The binder, a nanobody, covers a patch of a DUF551 domain-containing protein from Pseudomonadota where a loop, neighbouring strands and a helix come together. Tryptophans and methionines give this surface much of its hydrophobic character, with charged side chains among them.

Target sequence: MSEQAYRAAVDAAVARWRLDRRGEPLTCLAFDGALPGRCHENAAAYVTKHGGEVVRGFLVMHPDGWPEVWVMPHSVVRTETGLVDVTLPADQLRWLGFYPLLDAIDGFEKLAQRFTRESRPIAL

Starting nanobody: EVQLVESGGGLVQPGGSLTLSCAASGFTVSPSLMAWYRQAPGKKRELVAGIILGRFPAYADSVKGRFTISRDNAKNSVYLQMNSLRAEDTAVYYCAANGADSPFSLRSMDYWGQGTLVTVSS

This is the structural model for those sequences.
């Protein structure tokens, strides 16, 4: 059931990506102590120190000229000024669209660790 | 100066295997996108496989299940393991890369190697 909900959420993120390739606006924020590749831990650590709310979702990536989209689980921080990414550098972030979960998923982090990446064909 | 140097090409029988290597040098930051392309005589260059953000492999349909791209971060090298080779895999294989500041595009790669010939012949 949670696995089914996770896969449905991946499909929902792709559906939203097809309509708007940019996703939700993200501001890149340098966070002292952030670790590369540790987006869930970094977001939680930021919230502990500075407040805000962890927002879970997916990054959708499509290199121009490739026949598939790639979908990676990801966590960012909601602040008073909007969504903030404390993990990825700006030069990578501008090529990625972020799509928050529409509904909470029990065990999201364990499923995200298990399903670290999924792909979907583009309508070619 | 950025350089990409391919090696490992050669003559192999159908059903055989080869490993291609691409040694990358001169990058100050590891490339965000590296890929293998191939060009058979009389045909356009085509994408074979890519490795994205140093972590995420992707493959052309014609090679899925037979080819594996991988990266050795310690050697700054990218490999293409080619199994179950067929005559239609005969081509010059090129390594290509974009810099970290370049867009994620497989249509306009910044850097190219000189190529290594793979011949699959019975």
């Amino acid at each position: 059931m949670s696995e089914q909900a996770y896969r449905a959420a991946v499909d929902a993120a792709v559906a939203r990506w097809r309509l708007d390739r940019r996703g939700e606006p993200l501001t890149c924020l340098a966070f002292d102590g952030a670790l590369p590749g540790r987006c869930h831990e970094n977001a939680a650590a930021y919230v502990t120190k500075h407040g805000g709310e962890v927002v879970r979702g997916f990054l959708v990536m499509h290199p121009d000229g490739w026949p598939e989209v790639w979908v990676m689980p990801h966590s960012v921080v909601r602040t008073e000024t909007g969504l903030v990414d404390v993990t990825l550098p700006a030069d990578q972030l501008r090529w990625l669209g972020f799509y928050p979960l529409l509904d909470a998923i029990d065990g999201f982090e364990k499923l995200a660790q298990r399903f670290t990446r999924e792909s979907r064909p583009i309508a070619l | 100066e950025v350089q990409l140097v391919e090696s490992g090409g050669g003559l192999v029988q159908p059903g055989g295997s080869l490993t291609l290597s691409c040694a990358a040098s001169g990058f100050t930051v590891s490339p965000s996108l590296m890929a293998w392309y191939r060009q058979a005589p009389g045909k356009k260059r085509e994408l074979v496989a890519g490795i994205i953000l140093g972590r995420f492999p992707a493959y052309a349909d014609s090679v899925k299940g037979r080819f594996t791209i991988s990266r050795d971060n310690a050697k700054n090298s990218v490999y293409l393991q080619m199994n179950s080779l067929r005559a239609e895999d005969t081509a010059v294989y090129y390594c290509a890369a974009n810099g970290a500041d370049s867009p994620f595009s497989l249509r306009s790669m910044d850097y190219w190697g000189q190529g290594t010939l793979v011949t699959v012949s019975s």

Residues are numbered sequentially along each chain, not by an antibody scheme. At the start, the binder's CDR2 loop lies against the target's strand residues M61, W70 and M72. Its CDR3 loop spans the target's P63 to W66 loop and helix residues R94 and W95. All structures and outcomes are computed, not measured: each change in binding reflects how a structure prediction model scores that variant's interface.

## Round 1: position 57

Swapping P to T at position 57, in CDR2, gives a predicted gain. The proline only grazes target R117, and the threonine lightly brushes target W66, W70 and R117. Elsewhere, binder P31, F56 and A100 gain contacts while L47 and A58 lose some, so removing the rigid proline may let the binder settle differently. This variant becomes the working design, the base for further swaps.

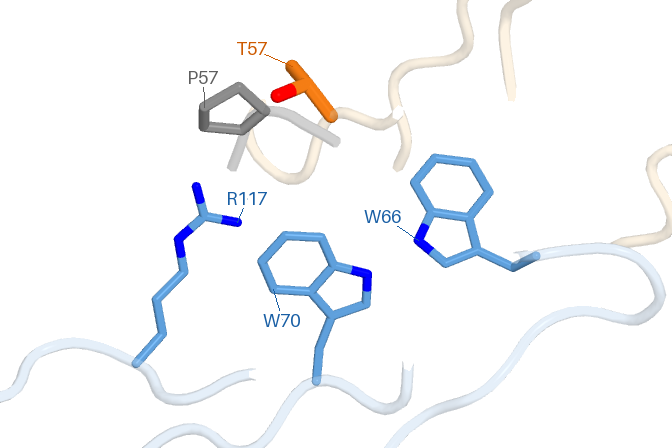
P to T at position 57, with the old side chain gray, the new one orange, and target W66, W70 and R117 blue. Throughout, dashed lines are the polar contacts of just the one model drawn; the discussion ignores those that don't recur across predictions.

## Round 2: position 106

L to Q at position 106, in CDR3, scores far below the working design. The leucine rests against target G65 and W66 and makes a backbone hydrogen bond with target D64. With glutamine, the binder cannot be placed reliably. A polar amide is probably a poor substitute for a hydrocarbon beside the tryptophan ring, and leucine stays.

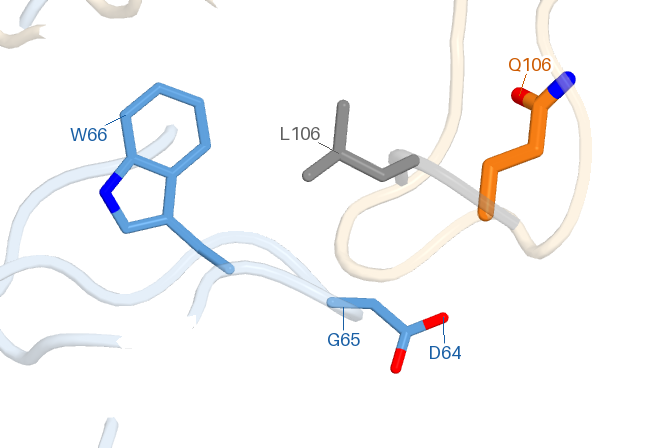
L to Q at position 106, with the variant laid onto the earlier design's pose beside target D64, G65 and W66.

## Round 3: positions 52 and 58

Two CDR2 swaps, I to Y at position 52 and A to V at position 58, together bring a predicted loss. Beforehand, the isoleucine contacts target M61 and P63, and the alanine target W66 and P67. The variant's placement is uncertain. Both new side chains are larger, which suggests crowding, but neither can be blamed alone. Both are dropped.

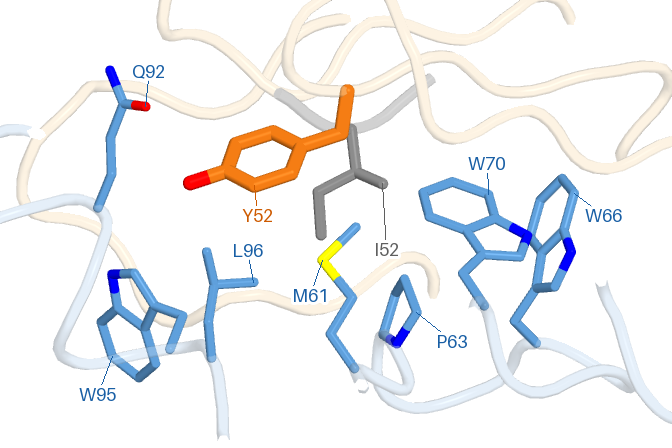
I to Y at position 52, among target residues including M61, P63, W66 and W70.

## Round 4: position 104

F to P at position 104, in CDR3, is superior by the score and is kept. Both residues lie against target P63 and W95 and share a backbone hydrogen bond with target D64. Elsewhere, binder L53 loses touch with target M61. The contacts do not explain the gain, though proline may hold the loop in a suitable shape by restricting its backbone.

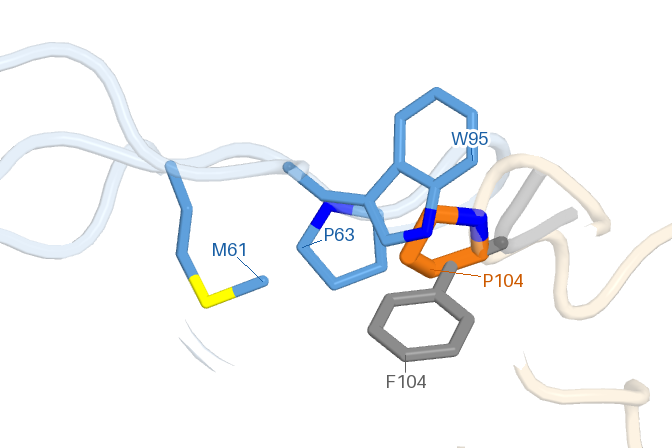
F to P at position 104, with target M61, P63 and W95.

## Round 5: position 103

Next door, P to R at position 103 leaves the score about where it was. Either side chain leans on target W95. Arginine has a hydrocarbon stem and a flat charged tip, both compatible with an aromatic ring, so it may simply do proline's job. The working design keeps proline.

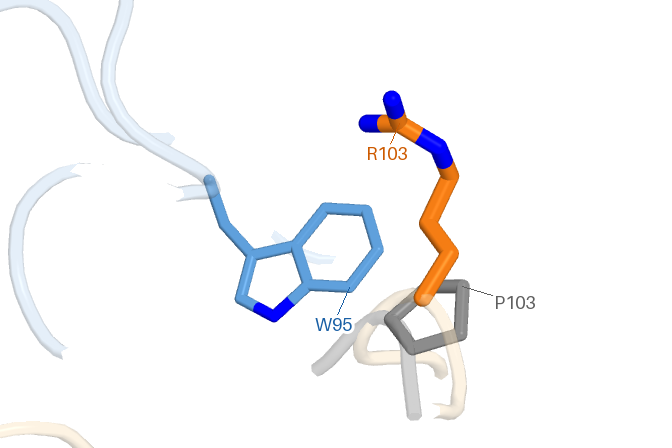
P to R at position 103, beside target W95.

## Round 6: position 52

I to V at position 52 scores about level with the working design. Isoleucine here touches target M61, while valine touches both M61 and W70, and binder P104 also reaches target M61. Valine is one carbon smaller but still branched and hydrophobic, which seems sufficient. The swap is not carried forward.

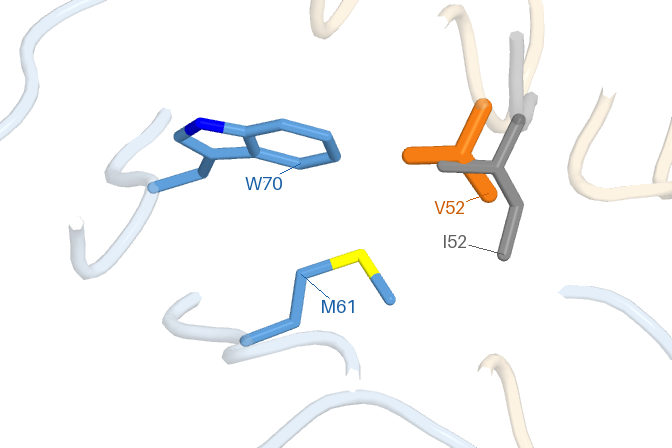
I to V at position 52, with target M61 and W70.

## Round 7: positions 52 and 101

Pairing I to T at position 52 with D to G at position 101 is inferior by the score. Threonine contacts target M61 and W70, bringing a hydroxyl to a largely nonpolar spot. In CDR3, the aspartate's salt bridge to target R94 disappears, and glycine only skims target R94 and W95. The whole binder shifts, and its K64 forms a salt bridge with target E68. Either swap could be responsible, and neither is kept.

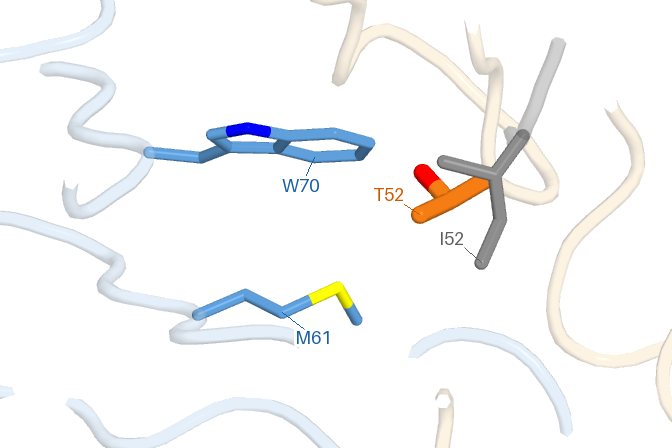
I to T at position 52, with target M61 and W70.

## Round 8: position 106

L to F at position 106 scores above the working design. Leucine lies against target W66, whereas phenylalanine reaches target P63, W66 and W70 and retains the backbone bond to target D64. Binder L47 and A58 gain contacts with target W66 and W70 respectively, and binder T57 hydrogen bonds to target R117. The broader ring probably fills this hydrophobic space more completely. Phenylalanine is carried forward.

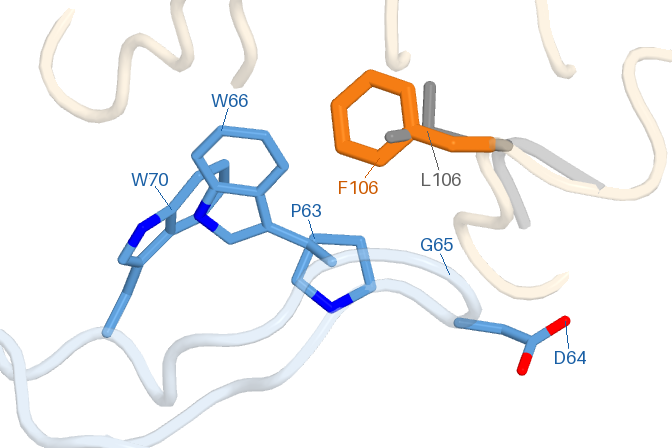
L to F at position 106, with target P63, D64, G65, W66 and W70.

## Round 9: positions 29 and 52

V to G at position 29, in CDR1, and I to V at position 52 together yield a predicted gain, and both are kept. Position 29 has no stable contact with the target in either form, and position 52 stays against target M61 and W70.

The differences lie elsewhere. Binder L53 gains packing with target M61 and W95 and a backbone hydrogen bond to target Q92, while binder P31 and R55 lose contacts. Valine alone is neutral in round 6, so the glycine or the combination may help indirectly. The working design has changed since then, however, leaving the credit unresolved.

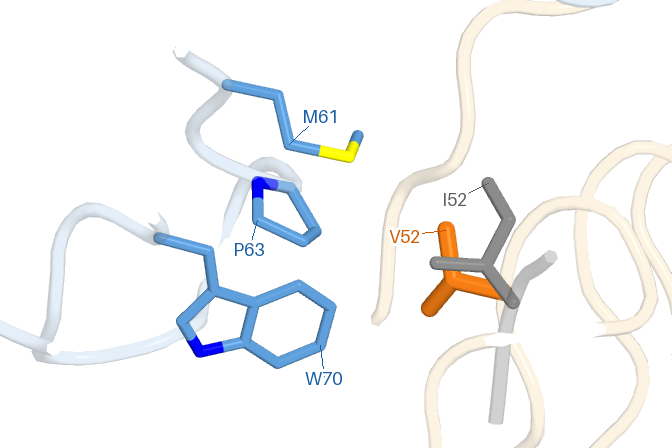
I to V at position 52, with target M61, P63 and W70.

## Round 10: position 100

A to P at position 100, in CDR3, makes little difference to the score. Both residues sit at the fringe of the interface, scarcely reaching target R94 and W95. The loop appears to tolerate a stiffer backbone here without profiting from it, and alanine remains.

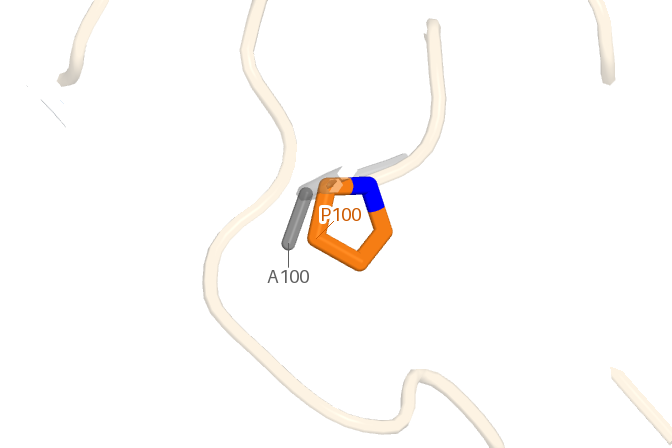
A to P at position 100, with no target residue near enough to be drawn.

## Round 11: position 55

With R to M at position 55, in CDR2, the score is essentially unchanged. Arginine hydrogen bonds to target Q92, while methionine nestles against target M72, L88, Q92 and L96. The added packing may just offset the lost polar bond, so touching more residues need not improve a design. Arginine stays.

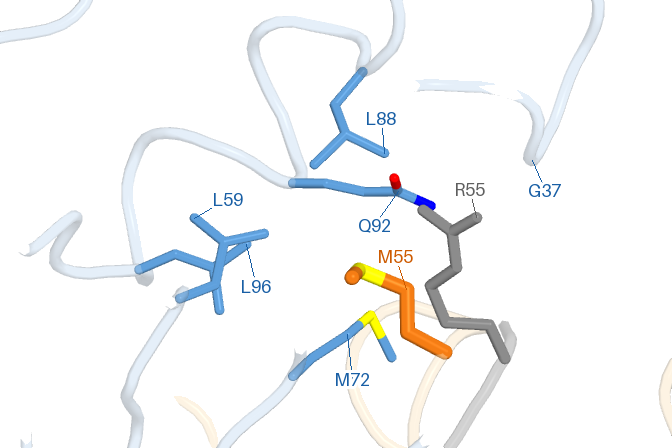
R to M at position 55, among target residues including M72, L88, Q92 and L96.

## Round 12: position 102

S to Y at position 102, in CDR3, produces a large predicted loss and is discarded. Both residues make only glancing contact with target W95, so local contacts do not explain it. Over in CDR2, binder V52 parts from target W70, and binder R55 and T57 lose their hydrogen bonds to target Q92 and R117, although binder F56 gains contacts. Accommodating the bulky ring may disturb the fit at a distance.

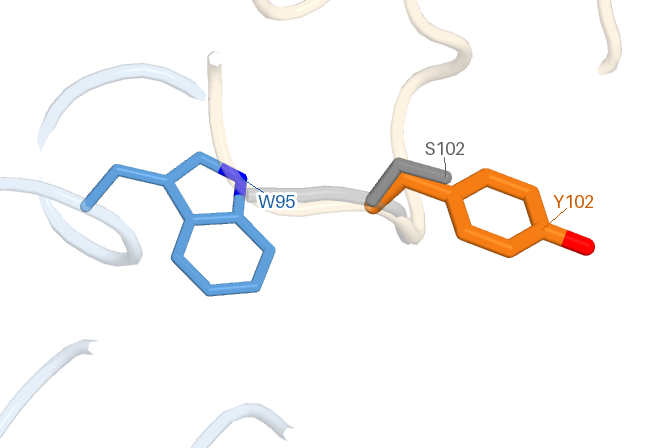
S to Y at position 102 beside target W95, with the old binder laid onto the new pose.

## Round 13: position 52

V to D at position 52 scores below the working design. Valine contacts target M61 and W70, but aspartate retains only M61, and neighbouring binder L53 comes away from target M61, W95 and L96. Taking a charged group out of water is costly, which probably makes aspartate unsuited to this nonpolar patch. Valine is retained.

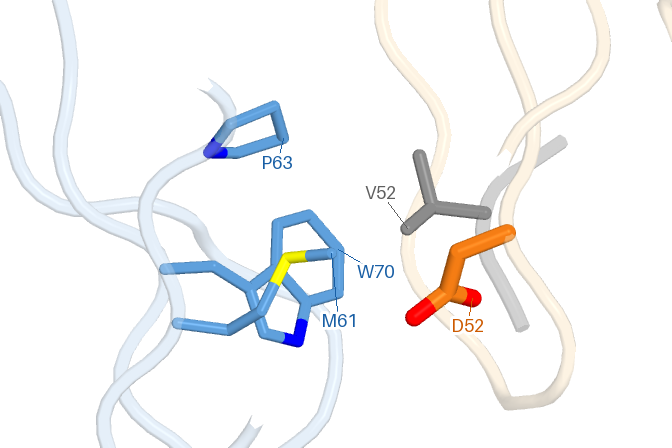
V to D at position 52, with target M61, P63 and W70.

## Round 14: position 58

A to I at position 58 is inferior by the score. Both side chains meet target W66 and W70, but with isoleucine, binder V52 loses target W70 and the CDR2 hydrogen bonds to target Q92 and R117 vanish. Extra bulk may nudge the loop out of place, a reading consistent with round 3. Alanine stays.

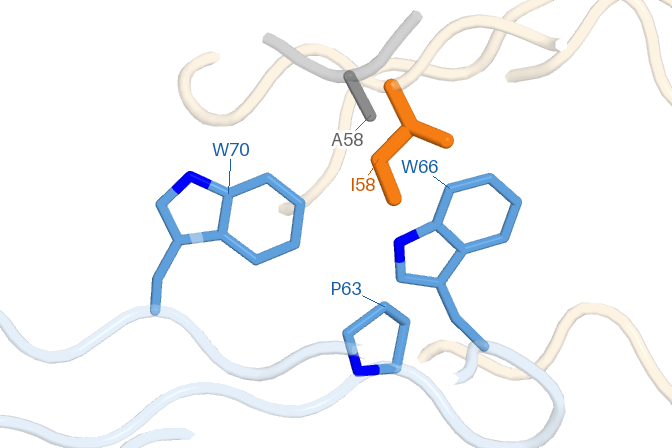
A to I at position 58, with target P63, W66 and W70.

## Round 15: positions 56 and 105

F to T at position 56, combined with S to H at position 105, scores far below the working design. In CDR2, phenylalanine covers target W70 and M72, while the smaller threonine meets target M61 and W70. In CDR3, histidine still touches target D64 but lacks serine's hydrogen bond to it. The bonds to target Q92 and R117 also go. Lost aromatic packing and lost hydrogen bonding are both plausible causes, and both swaps are dropped.

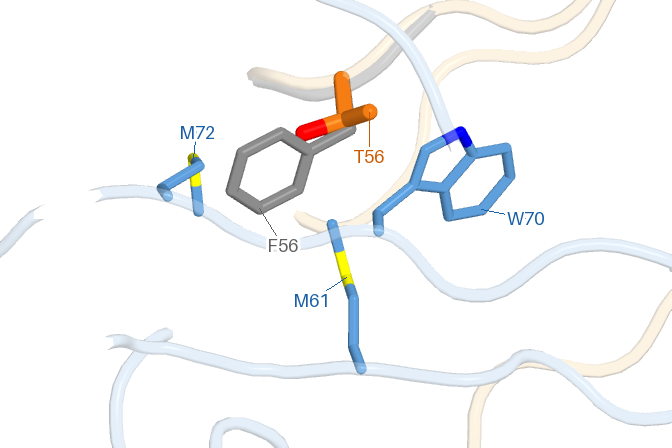
F to T at position 56 beside target M61, W70 and M72, with the old binder laid onto the new pose.

## Round 16: position 30

S to G at position 30, in CDR1, brings neither a clear predicted gain nor a loss. Either residue merely brushes target D91, so the serine hydroxyl seems to contribute little. The working design is unchanged.

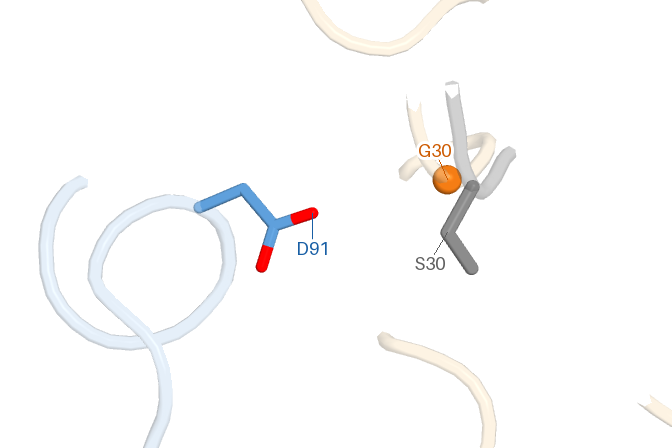
S to G at position 30, near target D91.

## Round 17: position 106

F to L at position 106 reverses round 8 and gives a predicted loss. Leucine keeps the backbone bond to target D64 and the contact with target W66, but falls short of target P63. Binder V52 now touches that proline, apparently without compensating. The comparison favors phenylalanine in both directions, and it stays.

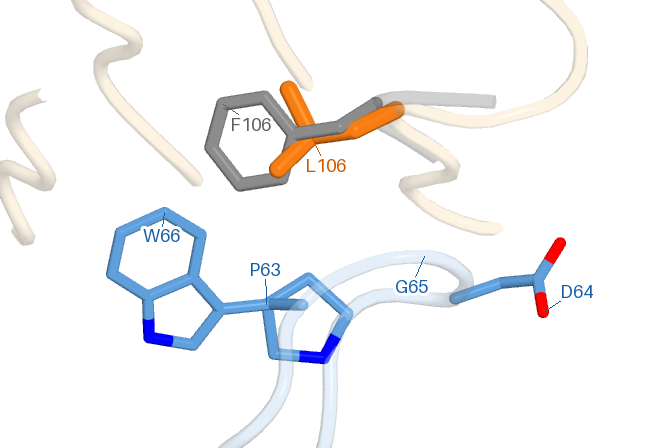
F to L at position 106, with target P63, D64, G65 and W66.

## The resulting design

The best design overall comes from round 9. It scores far above the start, and its interface is predicted with confidence. It carries V to G at position 29, I to V at position 52, P to T at position 57, F to P at position 104 and L to F at position 106.

Final nanobody: EVQLVESGGGLVQPGGSLTLSCAASGFTGSPSLMAWYRQAPGKKRELVAGIVLGRFTAYADSVKGRFTISRDNAKNSVYLQMNSLRAEDTAVYYCAANGADSPPSFRSMDYWGQGTLVTVSS

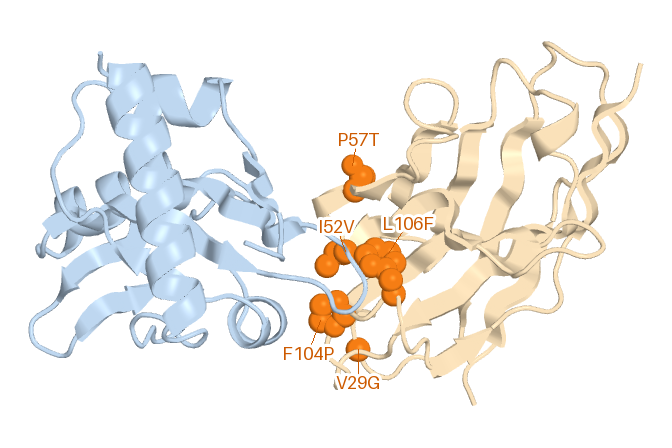
The final complex, with the target pale blue, the binder pale orange, and side chains that differ from the start as orange spheres.

## What this target wants

The predictions favor hydrophobic packing from CDR2 and CDR3, supported by specific polar bonds. In CDR3, they prefer an aromatic ring at 106 against target P63 and W66, and proline at 104 beside target W95. Both positions bond through their backbones to target D64, which also engages binder S105 and R107, while binder D101 pairs with target R94. Those three polar binder side chains are not tested singly.

In CDR2, the predictions favor a branched hydrophobic residue at 52 against target M61 and W70, threonine over proline at 57, and a small alanine at 58. Binder L53 and F56 complete the modelled packing. Binder positions 30, 55, 100 and 103 tolerate the alternatives tried.

The predictions argue against a polar side chain at 106, a negative charge at 52, and added bulk at 58 or 102. Less certainly, because the swaps come in pairs, they also discourage giving up the salt bridge at 101, the ring at 56 or the hydrogen bond at 105.